The target is a HigA family addiction module antidote protein from Pseudomonadota, possibly one domain of a longer chain. Proteins of this family are the antitoxin halves of toxin-antitoxin pairs.

The target sequence is: MSREVALVHPGEILLKDWLEPLGISQYALANAIGVPRRRINEIVRGQRAISADTATRLGAFFDVDAQGWLALQAWGIG

The starting design is a nanobody of 121 residues: QVQLVESGGGLVQAGDSLRLSCAASGLDSSSYRMGWFRQAPGREREFVASISYSGSTYYGTDSVKGRFAISRDNAKNTMYLQMNSLKPEDTAVYYCAAWKEGSTGEPLVYWGQGTQVTVSS

Folding the sequences together gives this model.
């Protein structure tokens, strides 16, 4: 089944798969993409959904398709 | 195999400029974002700047914005960091990195060995 991604909050994927392995702090990410630090922190903690605007900014920053972030969120909101 | 080799570090005085280079081999550069990180003694590694193949750039802190400029020469498979108006707090080992999304969706990350930058007051 493909629902393994849906069982993991997209904020956990952002933190564990991208930020931690690259050594990029939540502060540095927020500053780089021009969003408040609190927004990144809340997303990472699973307390805030990734908006389309934030997904676009994350996709541009990491060079990945922004739709990937939205797809992870759609499966995780269940 | 992907290899990244940094050069251009050294000892300079506050206010000076340095240009770091990162020569990459063993990668198809069109699939990798490249970037600079730094680590000062006793501190965690800090994101400095990144650049895509198409030239889109990001900077990690306001303290480097306007002083540092990342660039990339795709024909030479080489990335640069122009560092102007250097300050003692810029003293660190500077690391080159390259990354992409792997086939399972997780990042594949490669690191260089680092080049020392020391800025004396």
């Amino acid at each position: 089944m493909s629902r393994e991604v849906a069982l993991v909050h997209p904020g956990e994927i952002l933190l564990k798969d991208w930020l931690e392995p690259l050594g990029i702090s939540q502060y540095a990410l927020a500053n780089a993409i021009g969003v408040p630090r609190r927004r990144i922190n809340e997303i990472v903690r699973g307390q805030r959904a990734i908006s389309a605007d934030t997904a676009t900014r994350l996709g541009a920053f990491f060079d990945v398709d922004a739709q990937g972030w939205l797809a992870l969120q759609a499966w995780g909101i269940g | 195999q992907v290899q990244l080799v940094e050069s251009g570090g050294g000892l300079v005085q506050a206010g000076d400029s340095l240009r770091l280079s990162c020569a990459a081999s063993g990668l198809d550069s069109s699939s990798y974002r490249m970037g600079w990180f730094r680590q000062a003694p006793g501190r965690e590694r800090e994101f400095v700047a990144s650049i895509s193949y198409s030239g889109s750039t990001y900077y990690g802190t306001d303290s480097v914005k306007g002083r540092f400029a990342i660039s990339r020469d795709n024909a030479k498979n080489t990335m640069y960091l122009q560092m102007n108006s250097l300050k003692p707090e810029d003293t660190a080992v500077y690391y080159c990195a390259a990354w992409k999304e792997g086939s399972t969706g997780e990042p594949l990350v490669y690191w260089g060995q680092g080049t020392q930058v020391t800025v004396s007051s």

Residues of both chains are numbered sequentially from the first one shown. The complexes described here are computed models, and the verdicts of better or poorer rest on predicted interface scores, not on measured affinities.

In its modelled pose, the nanobody sits over an apolar groove of the target with polar edges. Its framework residues Phe37 and Trp111, with Trp99 and Val109 of CDR3, lie against the target's Leu22, and Phe37 also reaches the target's Ile24. Framework residue Phe47 covers the target's Ile24, Ala28 and Phe61. In CDR2, Tyr58 rests on the target's Ala32, Ile33, Ala60 and Phe61, while the backbone of Gly60 hydrogen-bonds to the target's Asn31. Arg33 in CDR1 forms a salt bridge with the target's Asp63, and its side chain hydrogen-bonds to the backbone of Ala60 and Phe61. At the other edge, Glu101 and Pro107 of CDR3 meet the target's Trp18, with Glu101 also against Val64 and Pro107 against Asp17.

The first mutant carries p.Ser52Pro, in CDR2. It is a poorer predicted binder than the starting design, which remains the best design so far. Ser52 only grazes the target's Asp63, whereas Pro52 lies firmly against it. The added contact does not help, perhaps because proline offers an acidic neighbour no polar side chain.

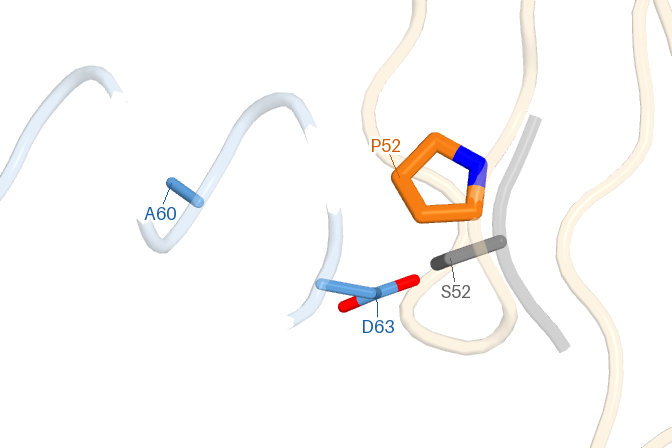
Close-up of p.Ser52Pro near the target's Ala60 and Asp63, with the old side chain in gray, the new one in orange and target residues in blue. The close-ups each come from a single predicted structure, whose polar contacts are dashed; the text goes by what most predictions agree on, which may be fewer bonds.

The next mutation is p.Tyr58Ser, also in CDR2. The mutant is a poorer predicted binder than the best design so far. Tyr58 spans four target residues, and Ser58 keeps only Phe61. Arg33 gains contact with Phe61, but Phe47 loses Ala28. Serine is probably too small to cover this apolar patch.

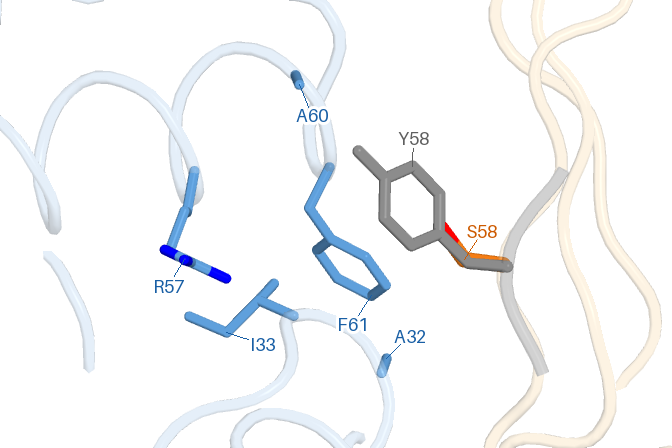
Close-up of p.Tyr58Ser with the target's Ala32, Ile33, Arg57, Ala60 and Phe61.

At position 52 again, the mutation is p.Ser52Tyr, and this mutant is a far poorer predicted binder than the best design so far. The model no longer places the nanobody reliably, so the new contacts cannot be read. A likely reason is bulk: tyrosine is much larger than the serine that just reaches Asp63.

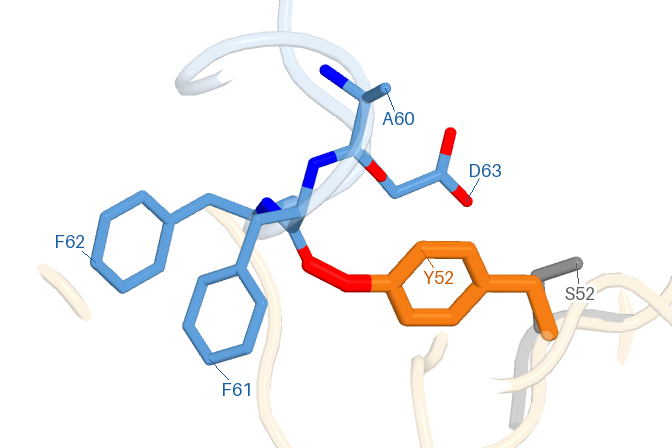
Close-up of p.Ser52Tyr with the target's Ala60, Phe61, Phe62 and Asp63.

In the p.Tyr58Met mutant, a flexible apolar chain replaces the aromatic ring. It is a far poorer predicted binder than the best design so far, and the modelled placement becomes unreliable. Methionine is apolar, as the patch is, so greasiness alone does not seem to be enough here; the missing aromatic ring may matter.

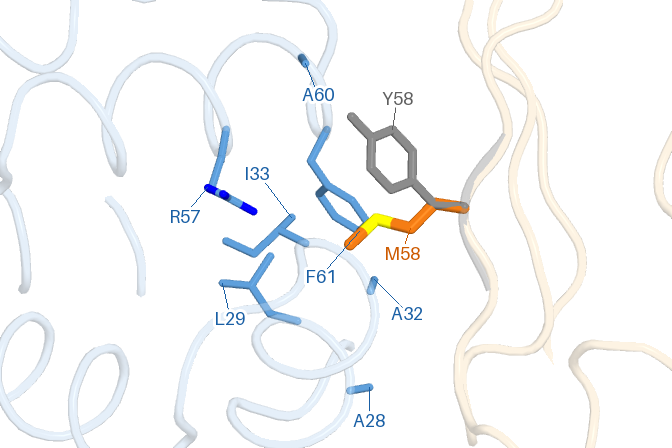
Close-up of p.Tyr58Met, laid onto the earlier design's pose, with the target's Ala28, Leu29, Ala32, Ile33, Arg57, Ala60 and Phe61.

The mutation p.Arg33Asn, in CDR1, gives a poorer predicted binder than the best design so far. Arg33 holds Asp63 by a salt bridge and bonds to the backbone of Ala60 and Phe61. Asn33 still touches Asp63 but bonds to the backbone of Phe62 instead. Tyr53 gains a backbone hydrogen bond to Asp63, and the side chain of Tyr58 gains one to the backbone of Ala60. These gains do not make up the difference, possibly because neutral asparagine cannot replace the salt bridge.

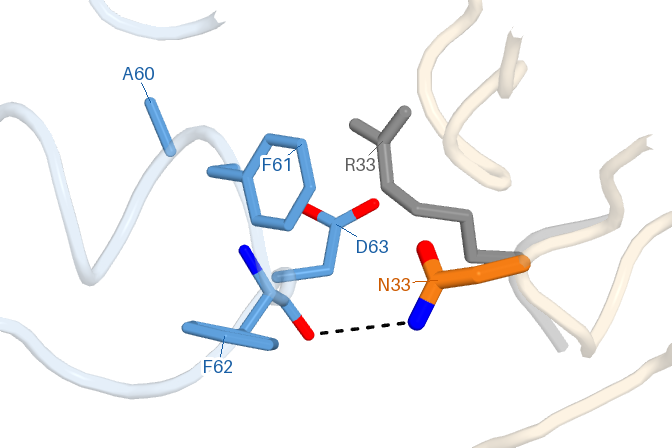
Close-up of p.Arg33Asn with the target's Ala60, Phe61, Phe62 and Asp63.

In CDR3, the mutation is p.Pro107Ala. This mutant is a better predicted binder than the starting design and becomes the best design so far. Pro107 lies against the target's Asp17 and Trp18. Ala107 stays on Trp18 and forms a backbone-to-backbone hydrogen bond with Asp17, while the backbone of Gly105 gains a hydrogen bond to Trp18. Losing proline's rigid ring probably lets the loop settle closer to this edge.

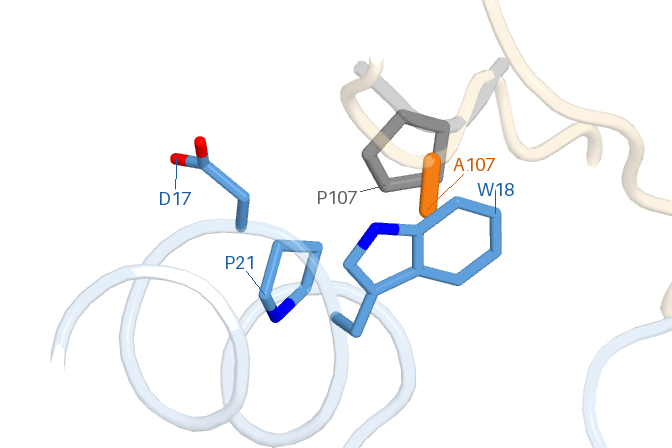
Close-up of p.Pro107Ala with the target's Asp17, Trp18 and Pro21.

With Ala107 kept, the next mutation is p.Tyr59Trp, in CDR2. The mutant is a better predicted binder again, and it takes over as the best design so far. Tyr59 skims the target's Asn31 and Ala32; Trp59 skims these and Ala28, while the backbone bond from Gly60 to Asn31 disappears. The contacts do not clearly account for the gain, though tryptophan's larger aromatic surface may contribute.

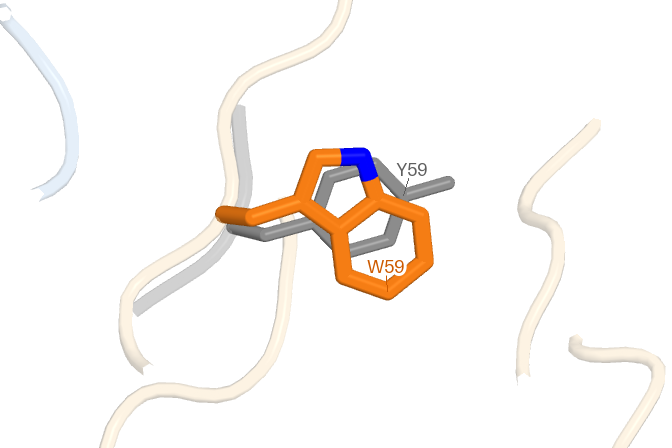
Close-up of p.Tyr59Trp, where no target residue is close enough to be drawn.

Next to the Asp63 edge, the mutation is p.Tyr53Lys. This mutant is about as good a predicted binder as the best design so far, which stays unchanged. Tyr53 has no steady contact, and Lys53 only brushes Asp63. Elsewhere, the nanobody's Asp62 loses its hydrogen bond to the target's Asn31. Opposite charges should attract, but so slight a contact probably adds little.

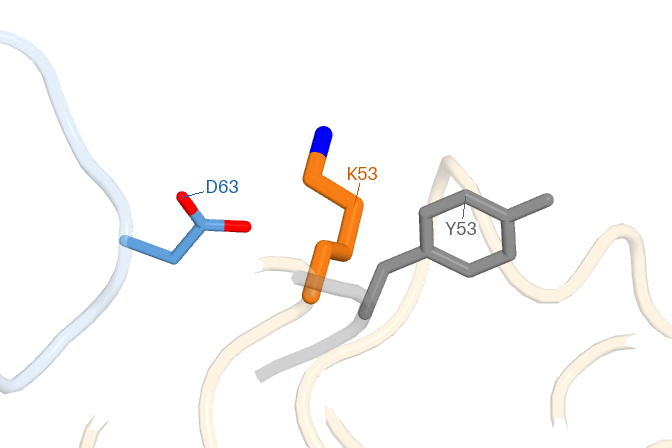
Close-up of p.Tyr53Lys with the target's Asp63.

The mutation p.Tyr58Asp yields a far poorer predicted binder than the best design so far. Tyr58 now covers Ala32, Ala60 and Phe61, and with Asp58 the model finds no dependable placement. A small, charged side chain is presumably unsuited to this apolar surface.

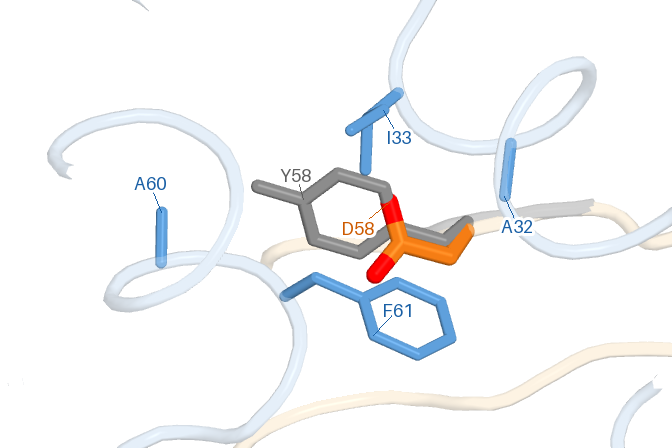
Close-up of p.Tyr58Asp, laid onto the earlier design's pose, with the target's Ala32, Ile33, Ala60 and Phe61.

Another mutant at position 52 carries p.Ser52Ile and is a poorer predicted binder than the best design so far. The light touch of Ser52 on Asp63 gives way to an equally light one of Ile52 on Ala60. Isoleucine is bulkier and cannot hydrogen-bond through its side chain, which plausibly suits the edge near Asp63 less well.

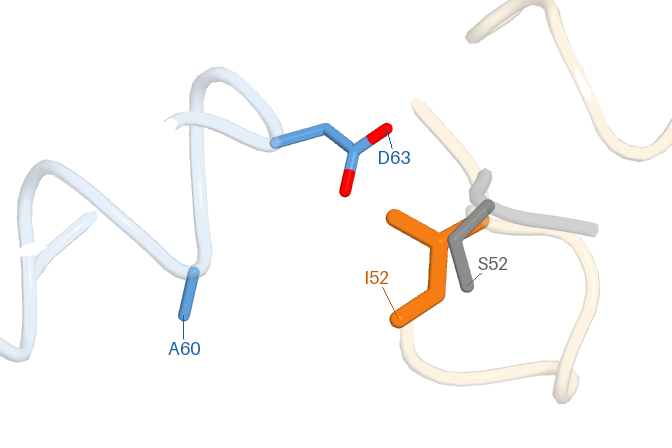
Close-up of p.Ser52Ile with the target's Ala60 and Asp63.

Back in CDR1, p.Arg33Tyr produces a poorer predicted binder than the best design so far. Tyr33 bonds to the backbone of Phe61 and lies against Phe61, Phe62 and Asp63, so it makes broad contact. However, the bond to the backbone of Ala60 passes to Tyr58, and Asp62 of the nanobody loses its bond to Asn31. The extra aromatic contact evidently does not compensate, and the contacts do not show why.

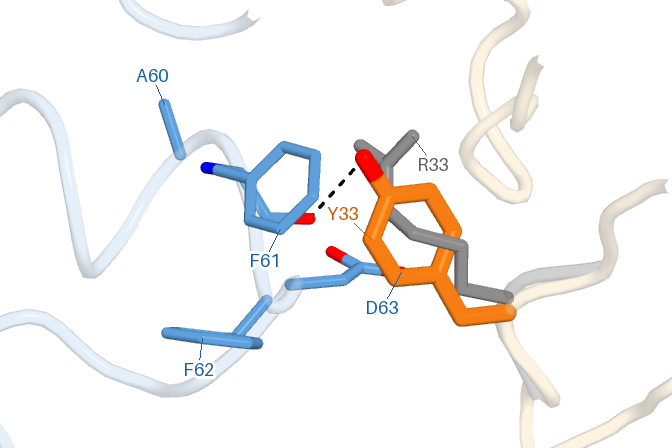
Close-up of p.Arg33Tyr with the target's Ala60, Phe61, Phe62 and Asp63.

The same position is then stripped of its side chain by p.Arg33Gly. This mutant is a better predicted binder, and the best design so far now carries Gly33, Trp59 and Ala107. The salt bridge and both hydrogen bonds of Arg33 are gone, leaving a faint touch on Asp63. In return, the backbone of Tyr53 bonds to Asp63, the side chain of Tyr58 to the backbone of Ala60, and that of Trp99 to the backbone of Phe62. Only with glycine does the Trp99 bond appear, so the space freed by the side chain may be what helps.

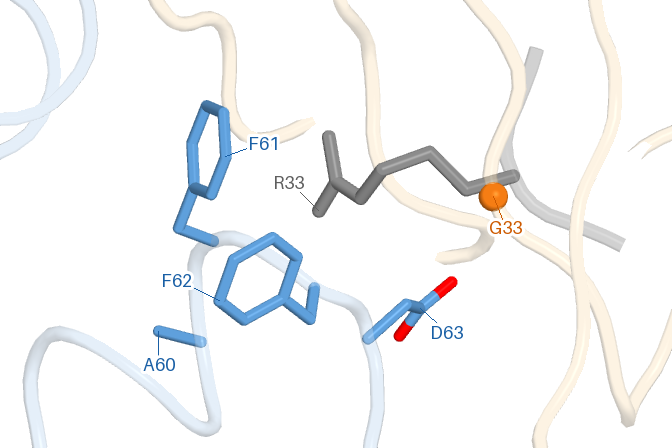
Close-up of p.Arg33Gly with the target's Ala60, Phe61, Phe62 and Asp63.

On this new background, p.Tyr53Lys is made once more. The mutant is still no better or poorer a predicted binder, to any real extent, than the best design so far. Lys53 keeps the backbone bond to Asp63 and adds a salt bridge and a side-chain bond to that residue's backbone. An exposed charge pair may gain little overall, since both partners must give up water.

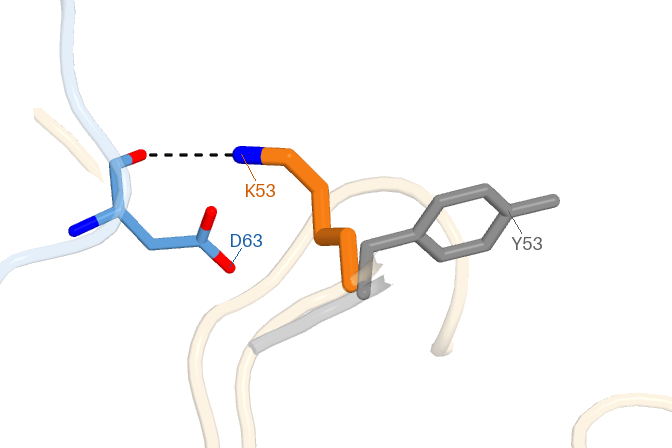
Close-up of p.Tyr53Lys, on the background with Gly33, with the target's Asp63.

In CDR3, p.Glu106Arg reverses a charge, and the mutant is a predicted binder on a par with the best design so far. Glu106 lies against Asp17, an acid beside an acid. Arg106 forms a salt bridge with Asp17 and bonds to the backbone of Lys16, and Ser52 comes to rest on Asp63. The charges now match better, yet the ranking hardly moves; the contacts do not say why.

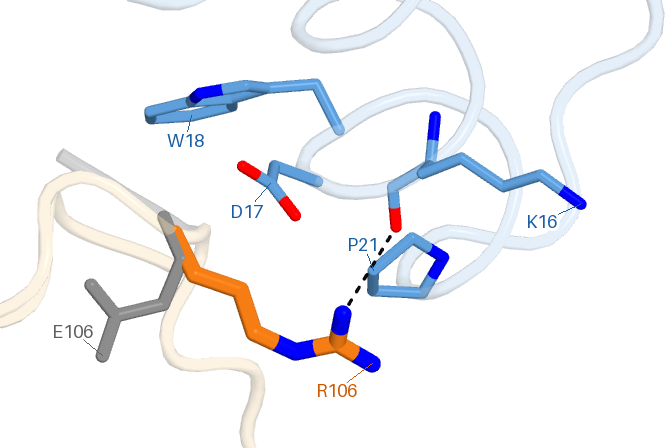
Close-up of p.Glu106Arg with the target's Lys16, Asp17, Trp18 and Pro21.

The mutation p.Met34Arg, in CDR1, leaves the mutant about level with the best design so far as a predicted binder. Neither Met34 nor Arg34 makes steady contact with the target, which fits the lack of change.

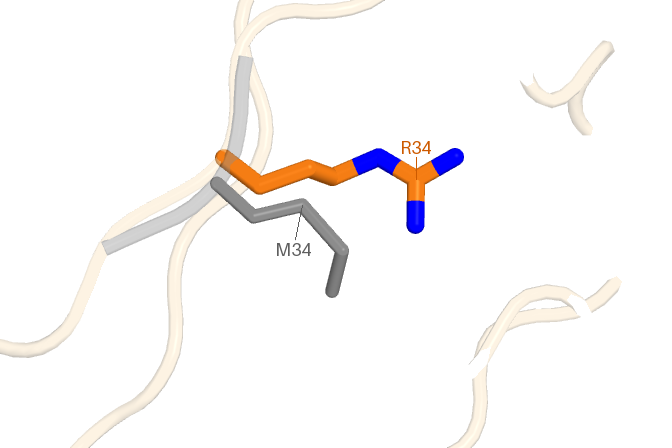
Close-up of p.Met34Arg, where no target residue is close enough to be drawn.

With p.Tyr58Arg, the mutant is a far poorer predicted binder than the best design so far. Tyr58 covers Ala32, Ala60 and Phe61 and bonds to the backbone of Ala60; with Arg58 the modelled placement is lost. Setting a positive charge against an apolar patch is the likely problem.

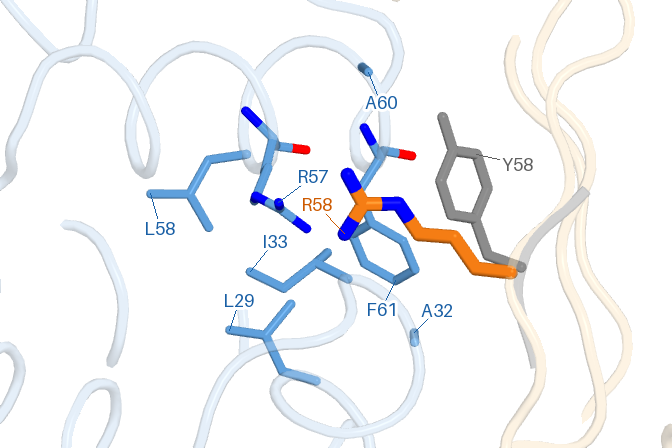
Close-up of p.Tyr58Arg, laid onto the earlier design's pose, with the target's Leu29, Ala32, Ile33, Arg57, Leu58, Ala60 and Phe61.

The mutation p.Tyr58Trp keeps an aromatic ring, but the mutant is a poorer predicted binder than the best design so far. Trp58 covers Ala32, Ile33, Ala60 and Phe61, and Ser52 gains contact with Asp63. What goes is the side-chain bond to the backbone of Ala60, along with the backbone pairing of Trp59 and Ala32. Apolar cover without tyrosine's hydroxyl seems to fall short.

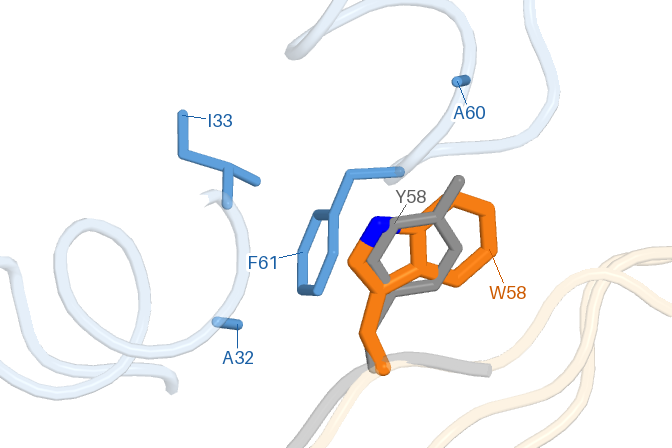
Close-up of p.Tyr58Trp with the target's Ala32, Ile33, Ala60 and Phe61.

For p.Tyr58Leu, the result is a far poorer predicted binder than the best design so far, again without a trustworthy placement. Leucine is apolar but has neither the ring nor the hydroxyl of Tyr58, and probably cannot stand in for it.

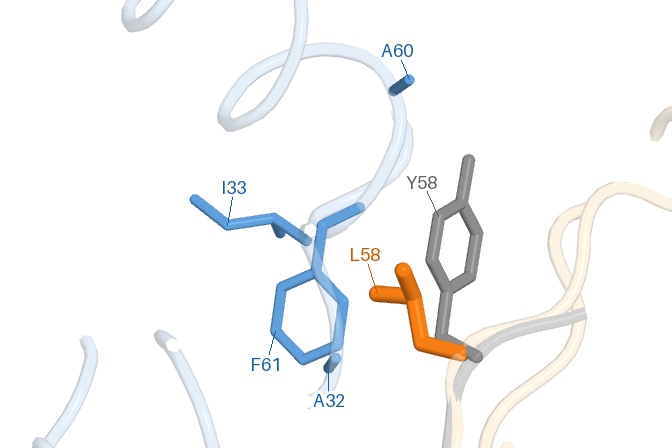
Close-up of p.Tyr58Leu, laid onto the earlier design's pose, with the target's Ala32, Ile33, Ala60 and Phe61.

The best design overall therefore combines p.Pro107Ala, p.Tyr59Trp and p.Arg33Gly, and is a far better predicted binder than the starting design.

Its sequence is: QVQLVESGGGLVQAGDSLRLSCAASGLDSSSYGMGWFRQAPGREREFVASISYSGSTYWGTDSVKGRFAISRDNAKNTMYLQMNSLKPEDTAVYYCAAWKEGSTGEALVYWGQGTQVTVSS

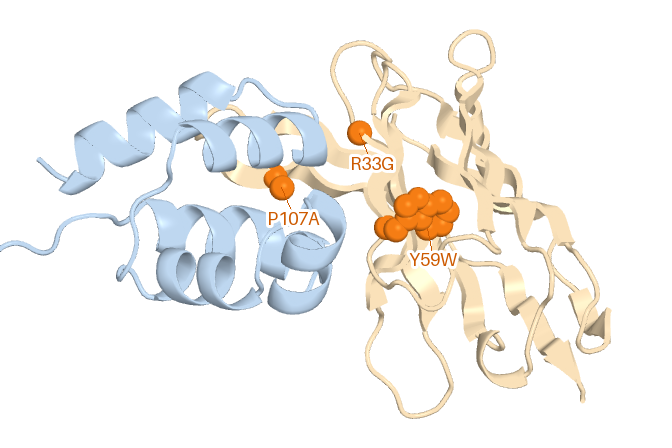
The whole final complex, with the target in pale blue, the nanobody in pale orange and the side chains that differ from the starting design as orange spheres.

For this target, the predictions favor an aromatic, apolar core with a closely fitted backbone around it. Tyr58 is the clearest requirement: all six replacements rank lower, and the charged ones and the aliphatic leucine and methionine lose the pose altogether. A ring to cover Ala32, Ala60 and Phe61, with a hydroxyl to reach the backbone of Ala60, appears to suit this site. Phe37, Phe47, Trp99, Val109 and Trp111 supply the rest of the apolar cover over Leu22, Ile24, Ala28 and Phe61, although none of them is varied here.

At position 33, glycine is favored over arginine, asparagine and tyrosine, even at the cost of a salt bridge. Position 52 favors a small serine over proline, isoleucine and especially tyrosine. Alanine is preferred to proline at 107, where the backbone can bond to Asp17, and tryptophan to tyrosine at 59, for reasons that remain unclear. Added positive charge at 53 or 106 brings new contacts with acidic residues but no predicted gain. The things to avoid are thus charge or aliphatic chains at 58, bulk at 52, and the assumption that each extra contact means tighter predicted binding.